Biochemist: The target is Neisseria molybdenum cofactor guanylyltransferase: MALNALILAGGQGSRMGGCDKGLAMYEGAAFIDHIIRRLNVPCAQVAVSANRNQAEYAKRVPLVFGDLPAYQNCGPLAALASAAETVLADVDWLLVVPCDTLHLPQDLCGRLMAAAKQNPGCRAFYAATETHRHHGVMLVHTDLLGSVAAYLDAGGRSIRGWLREHRARAVYFPNEAEFRNYNTLQDMENPHA

The starting minibinder is: MPPFTIYVSPNASEELRRQIRRLIERLERRARRDPGAGRRVIEVYDSNGRLIYSAIYSPRRRR

Structural biologist: All structures and binding changes here are computational predictions, not observations.

Biochemist: What does F4→M + R61→Q do to the binder?

Structural biologist: F4, on its first strand, nestles among target F65, G66, D67, L68, S82, E85 and T86, while loop residue R61 grazes target Y71 and D153. The pair is predicted to destabilize the complex. Methionine keeps only target F65, L68 and S82, and glutamine has no steady partner. Lost ring packing is a plausible cause, though the replacements aren't separated.

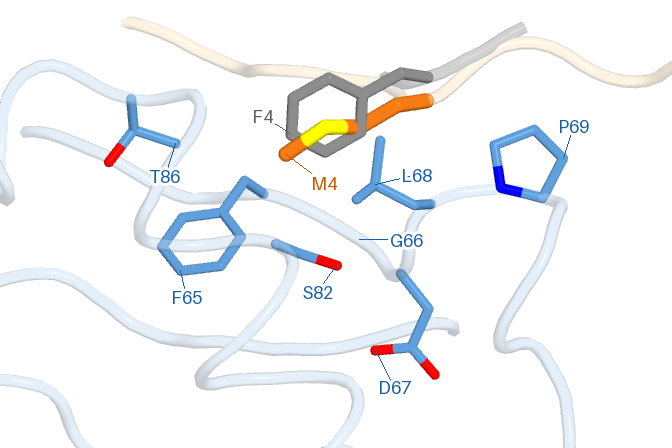
Binder F4→M near target F65, L68 and S82, with the old side chain gray, the new orange and target residues blue. Dashes in these pictures mark polar contacts in a single prediction; only those that persist from model to model count as bonds in the text.

Biochemist: And V8→I + R30→M?

Structural biologist: Strand residue V8 brushes target P62, and R30, on the binder's helix, forms a salt bridge with target E85. Strong destabilization is predicted, with no reliable binding pose. Losing the charge pair may matter, but so may the larger isoleucine.

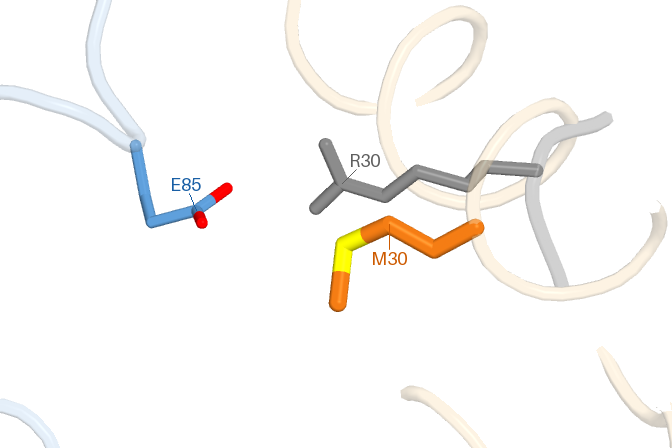
Binder R30→M beside target E85, overlaid on the earlier pose.

Biochemist: What about L16→N + R63→M?

Structural biologist: Helix residue L16 rests against target Q45 and P62; terminal R63 has no lasting contact. This variant is predicted to destabilize the complex greatly, leaving the binder's placement uncertain. Short, polar asparagine may cover that patch poorly, although its effect isn't isolated.

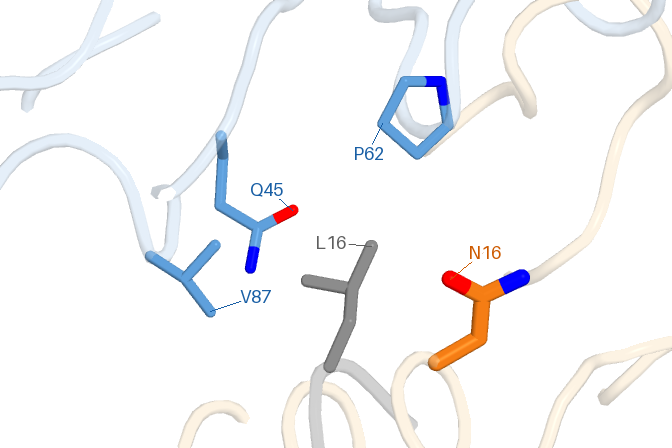
Binder L16→N near target Q45, P62 and V87, overlaid on the earlier pose.

Biochemist: How does R30→V fare alone?

Structural biologist: It removes the arginine paired with target E85 and is predicted to destabilize the complex severely. No convincing pose emerges. Valine cannot form the salt bridge and suits helices poorly, so both effects could contribute.

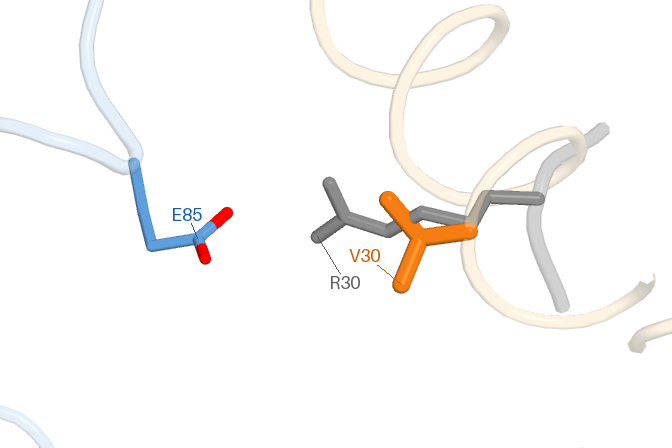
Binder R30→V beside target E85, overlaid on the earlier pose.

Biochemist: And F4→Y + Q19→H?

Structural biologist: F4 occupies the site around target F65 and L68, and helix residue Q19 leans on target V87. The prediction is a large destabilization without a dependable pose. Tyrosine's hydroxyl may be hard to bury, or histidine may fit badly.

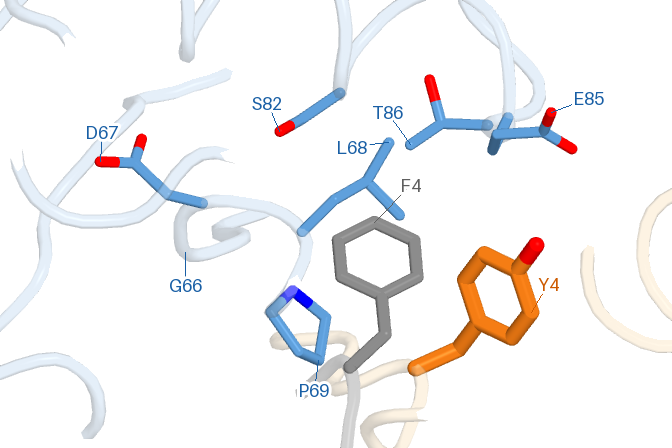
Binder F4→Y near target L68, S82 and T86, overlaid on the earlier pose.

Biochemist: What happens with L16→Q?

Structural biologist: Exchanging the leucine against target Q45 and P62 is predicted to destabilize the complex sharply. The binder cannot be placed confidently. Glutamine is long enough but polar, which suggests this spot needs hydrophobic packing.

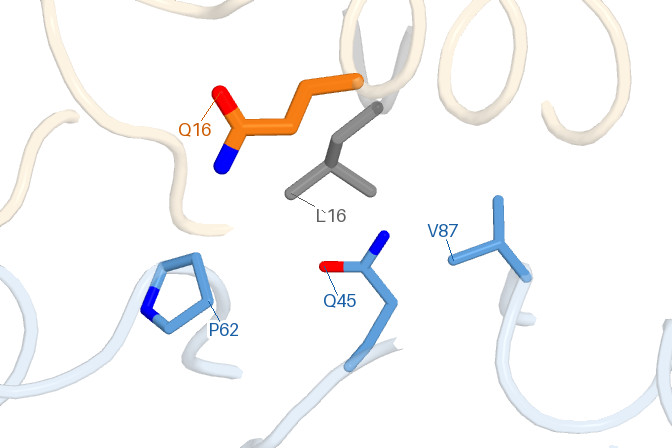
Binder L16→Q near target Q45, P62 and V87, overlaid on the earlier pose.

Biochemist: And Y7→E?

Structural biologist: Y7, on the first strand, lies against target Q54 and A55, and its backbone hydrogen-bonds to that of target V64. Glutamate is predicted to be strongly destabilizing, with no trustworthy pose. A charged, flexible side chain probably substitutes poorly for a broad ring.

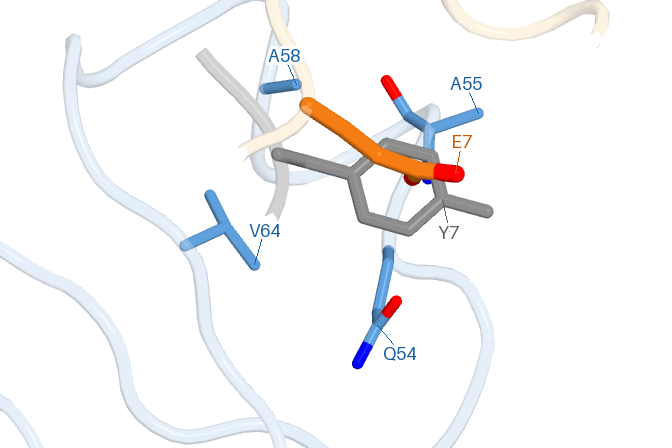
Binder Y7→E with target Q54, A55, A58 and V64.

Biochemist: What about Y7→F?

Structural biologist: Here the same tyrosine, against target Q54 and A55, loses only its hydroxyl. Predicted stability is essentially unchanged, so the starting design remains the template. Phenylalanine preserves the packing and backbone bond, suggesting that the ring is what counts.

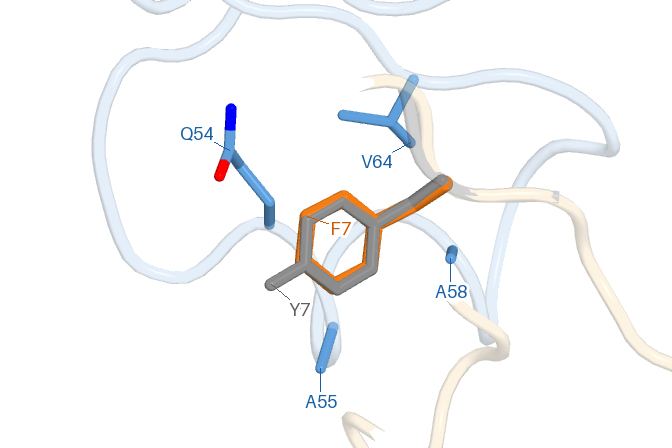
Binder Y7→F with target Q54, A55, A58 and V64.

Biochemist: And Y7→H + R26→H?

Structural biologist: Besides that tyrosine, this replaces a helix arginine salt-bridged to target D90. The combination is predicted to destabilize the complex. The binder shifts: H7 retains only target A55 and loses the backbone bond, H26 has no steady partner, and F4 loses target D67. Either replacement could be responsible.

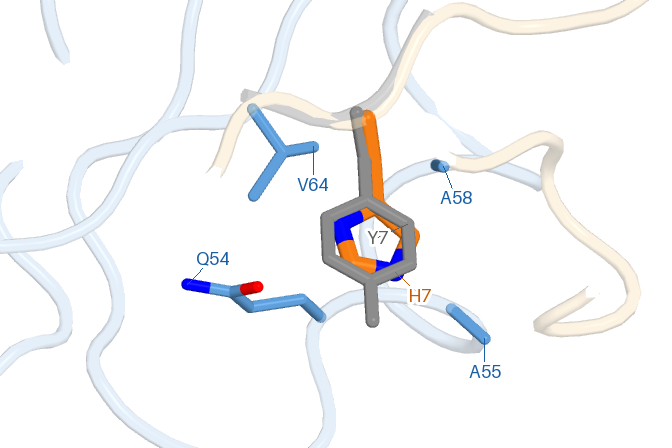
Binder Y7→H with target Q54, A55, A58 and V64.

Biochemist: What does F4→M + L16→Q give?

Structural biologist: It alters both the ring by target F65 and the leucine by target P62. Severe destabilization is predicted, and the pose is unresolved. That fits the result for L16→Q alone.

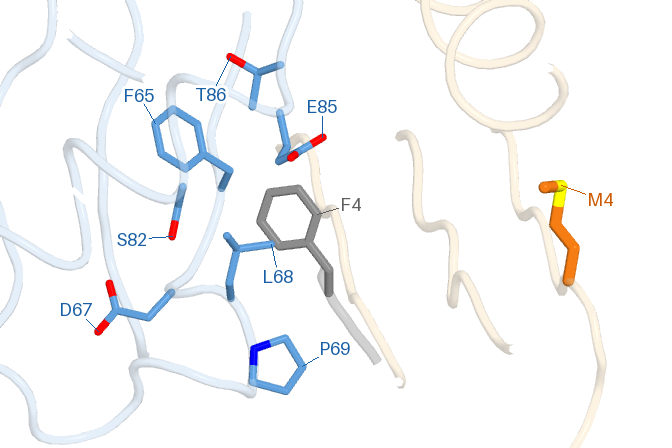
Binder F4→M near target F65, L68 and S82, overlaid on the earlier pose.

Biochemist: And T5→V + S58→A?

Structural biologist: T5 pairs its backbone with target G66; binder loop residue S58 has no regular contact. Together they are predicted to stabilize the complex, and this variant becomes the template. V5 keeps the backbone bond, and the new alanine gains no partner, so contacts don't explain the gain. Valine may favor the strand conformation, but neither replacement is isolated.

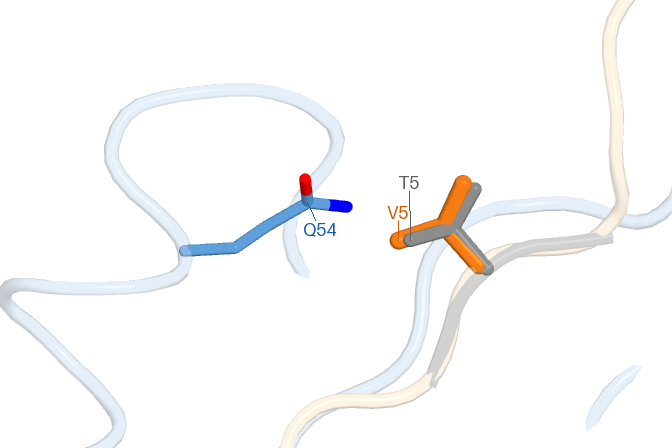
Binder T5→V near target Q54.

Biochemist: How about L23→I + R30→K?

Structural biologist: On the template's helix, L23 meets target E85, T86 and V87, and R30 pairs with that same glutamate. The variant is predicted to destabilize the complex greatly, and no reliable pose remains. Hydrophobicity and charge are conserved, so isoleucine's branching or lysine's shorter reach may be the trouble.

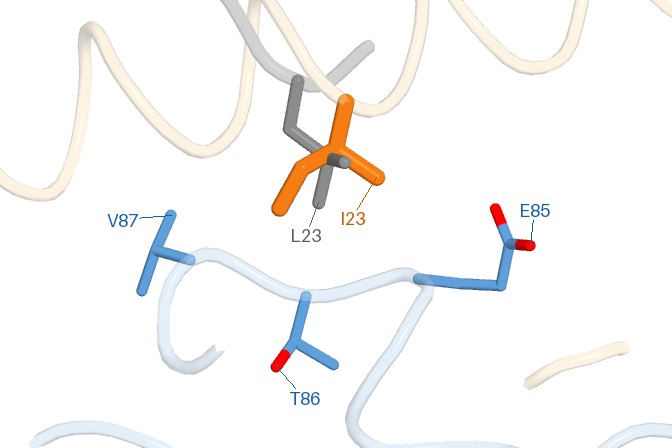
Binder L23→I with target E85, T86 and V87.

Biochemist: And F4→A + I20→E?

Structural biologist: F4 fills the site by target F65 and L68, while helix residue I20 touches target V87. A large destabilization is predicted, with the binder's position uncertain. Alanine probably leaves a gap, and glutamate may bring charge against a nonpolar surface.

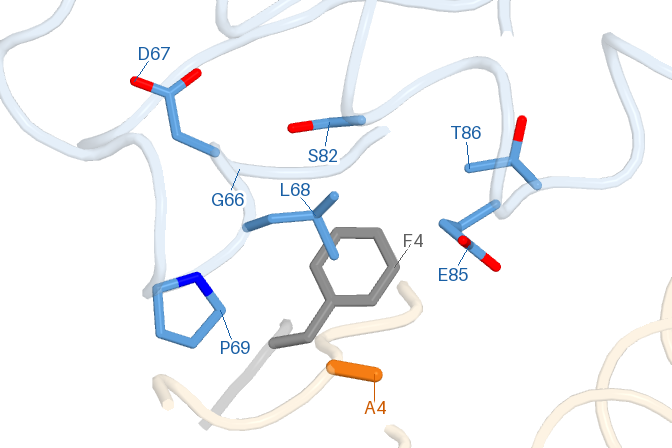
Binder F4→A near target L68, S82 and T86, overlaid on the earlier pose.

Biochemist: What does L27→D do?

Structural biologist: This helix leucine only skims target E85. Aspartate is predicted to destabilize the complex strongly and makes no steady target contact. So little lost contact hardly explains that; the charge might repel target E85 or disturb the binder's own fold.

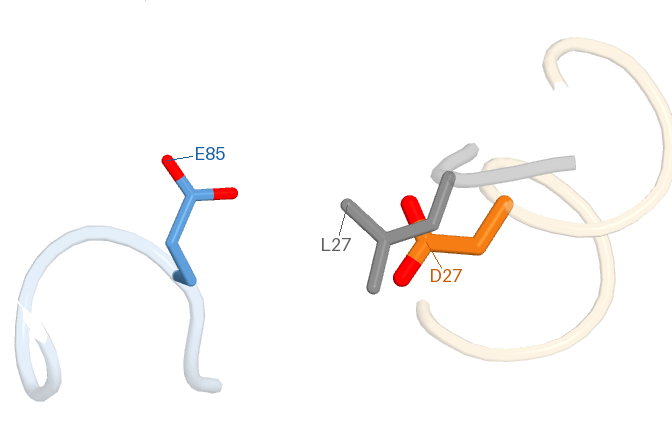
Binder L27→D near target E85.

Biochemist: And Y53→E + R61→H?

Structural biologist: In this template, neither Y53, on the third strand, nor R61 consistently touches the target. The pair is predicted to stabilize the complex and is carried forward. H61 settles against target A149 and A150 and hydrogen-bonds to target D153, which loses its salt bridge to binder R62. The compact ring may suit that alanine patch, although binder E53, still without a partner, could help indirectly.

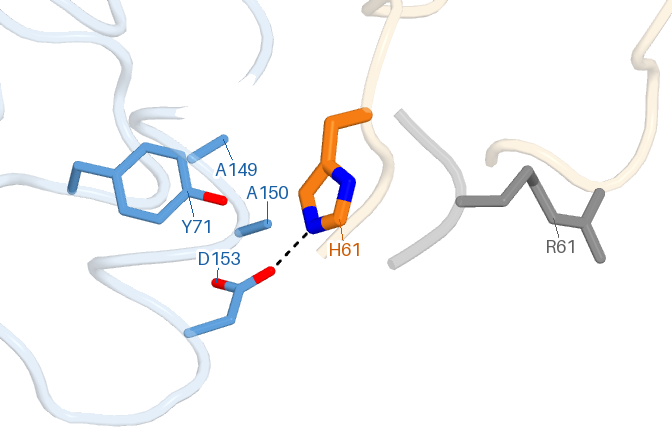
Binder R61→H near target Y71, A149, A150 and D153, with the old binder overlaid on the new pose.

Biochemist: What about F4→L + P59→V?

Structural biologist: F4 still sits by target F65 and L68, and loop residue P59 grazes target E85. These replacements are predicted to destabilize the complex heavily, with no credible pose. Leucine may not fill the ring's space, or the loop may need proline's rigidity.

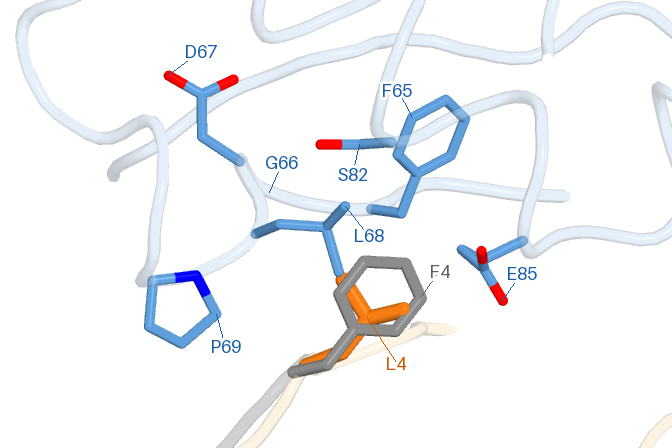
Binder F4→L with target F65, L68 and S82.

Biochemist: And L16→F + I20→F?

Structural biologist: L16 covers target Q45 and P62, while I20 lightly touches target L63 and V87. Strong destabilization is predicted. F16 meets target Q45, L63 and V87 but leaves P62, F20 just brushes target V87, and binder S9 loses its hydrogen bond to the target A58 backbone. The extra bulk may pry that neighboring loop away.

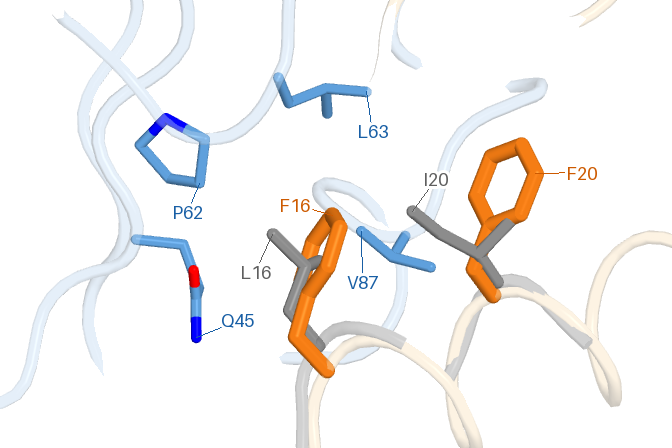
Binder L16→F + I20→F with target Q45, P62, L63 and V87.

Biochemist: What happens with P10→L?

Structural biologist: P10 lies in the loop after the first strand, without steady target contact. Leucine is predicted to stabilize the complex and joins the template. It finds no partner itself, but binder I20 now packs against target V87. Removing proline may let the helix seat better, though the contacts don't establish that.

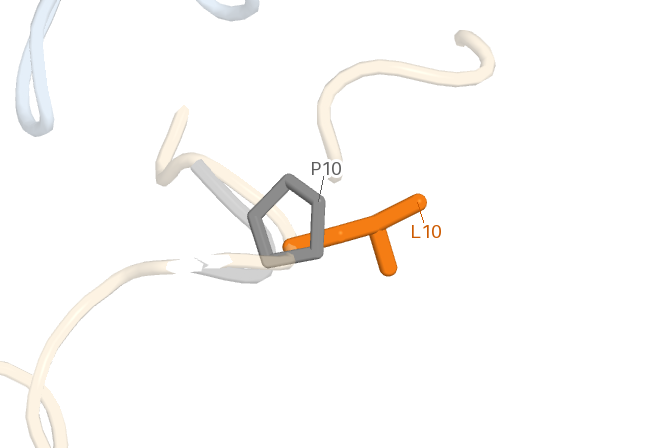
Binder P10→L, with no target residue close enough to show.

Biochemist: Which design is best overall?

Structural biologist: The one carrying T5→V + P10→L + Y53→E + S58→A + R61→H, which is predicted to stabilize the complex greatly relative to the start, with a confidently modelled interface: MPPFVIYVSLNASEELRRQIRRLIERLERRARRDPGAGRRVIEVYDSNGRLIESAIYAPRHRR

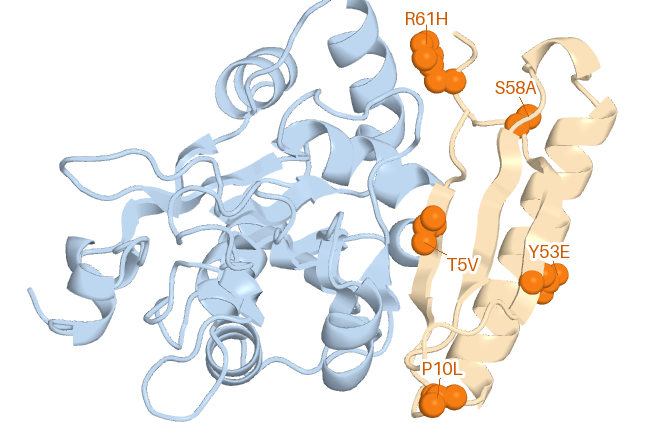
The final complex, with the target pale blue, the binder pale orange and side chains changed from the start as orange spheres.

Biochemist: So what does this target want from a binder?

Structural biologist: The predictions favor backbone pairing from binder positions 5, 7 and 9 to target G66, V64 and P62. Position 7 takes tyrosine or phenylalanine, and position 4 appears to prefer phenylalanine, though it is never varied alone. On the binder's helix, they favor aliphatic L16, I20 and L23 over target P62, T86 and V87, with arginines at 26 and 30 facing target D90 and E85. Histidine at binder 61 may add a foothold by target A149, A150 and D153, and a loop position outside the interface, such as 10, can also help.

They argue against polar residues at binder 16, acidic ones at 7 or 27, paired bulky rings at 16 and 20, and giving up F4 or R30.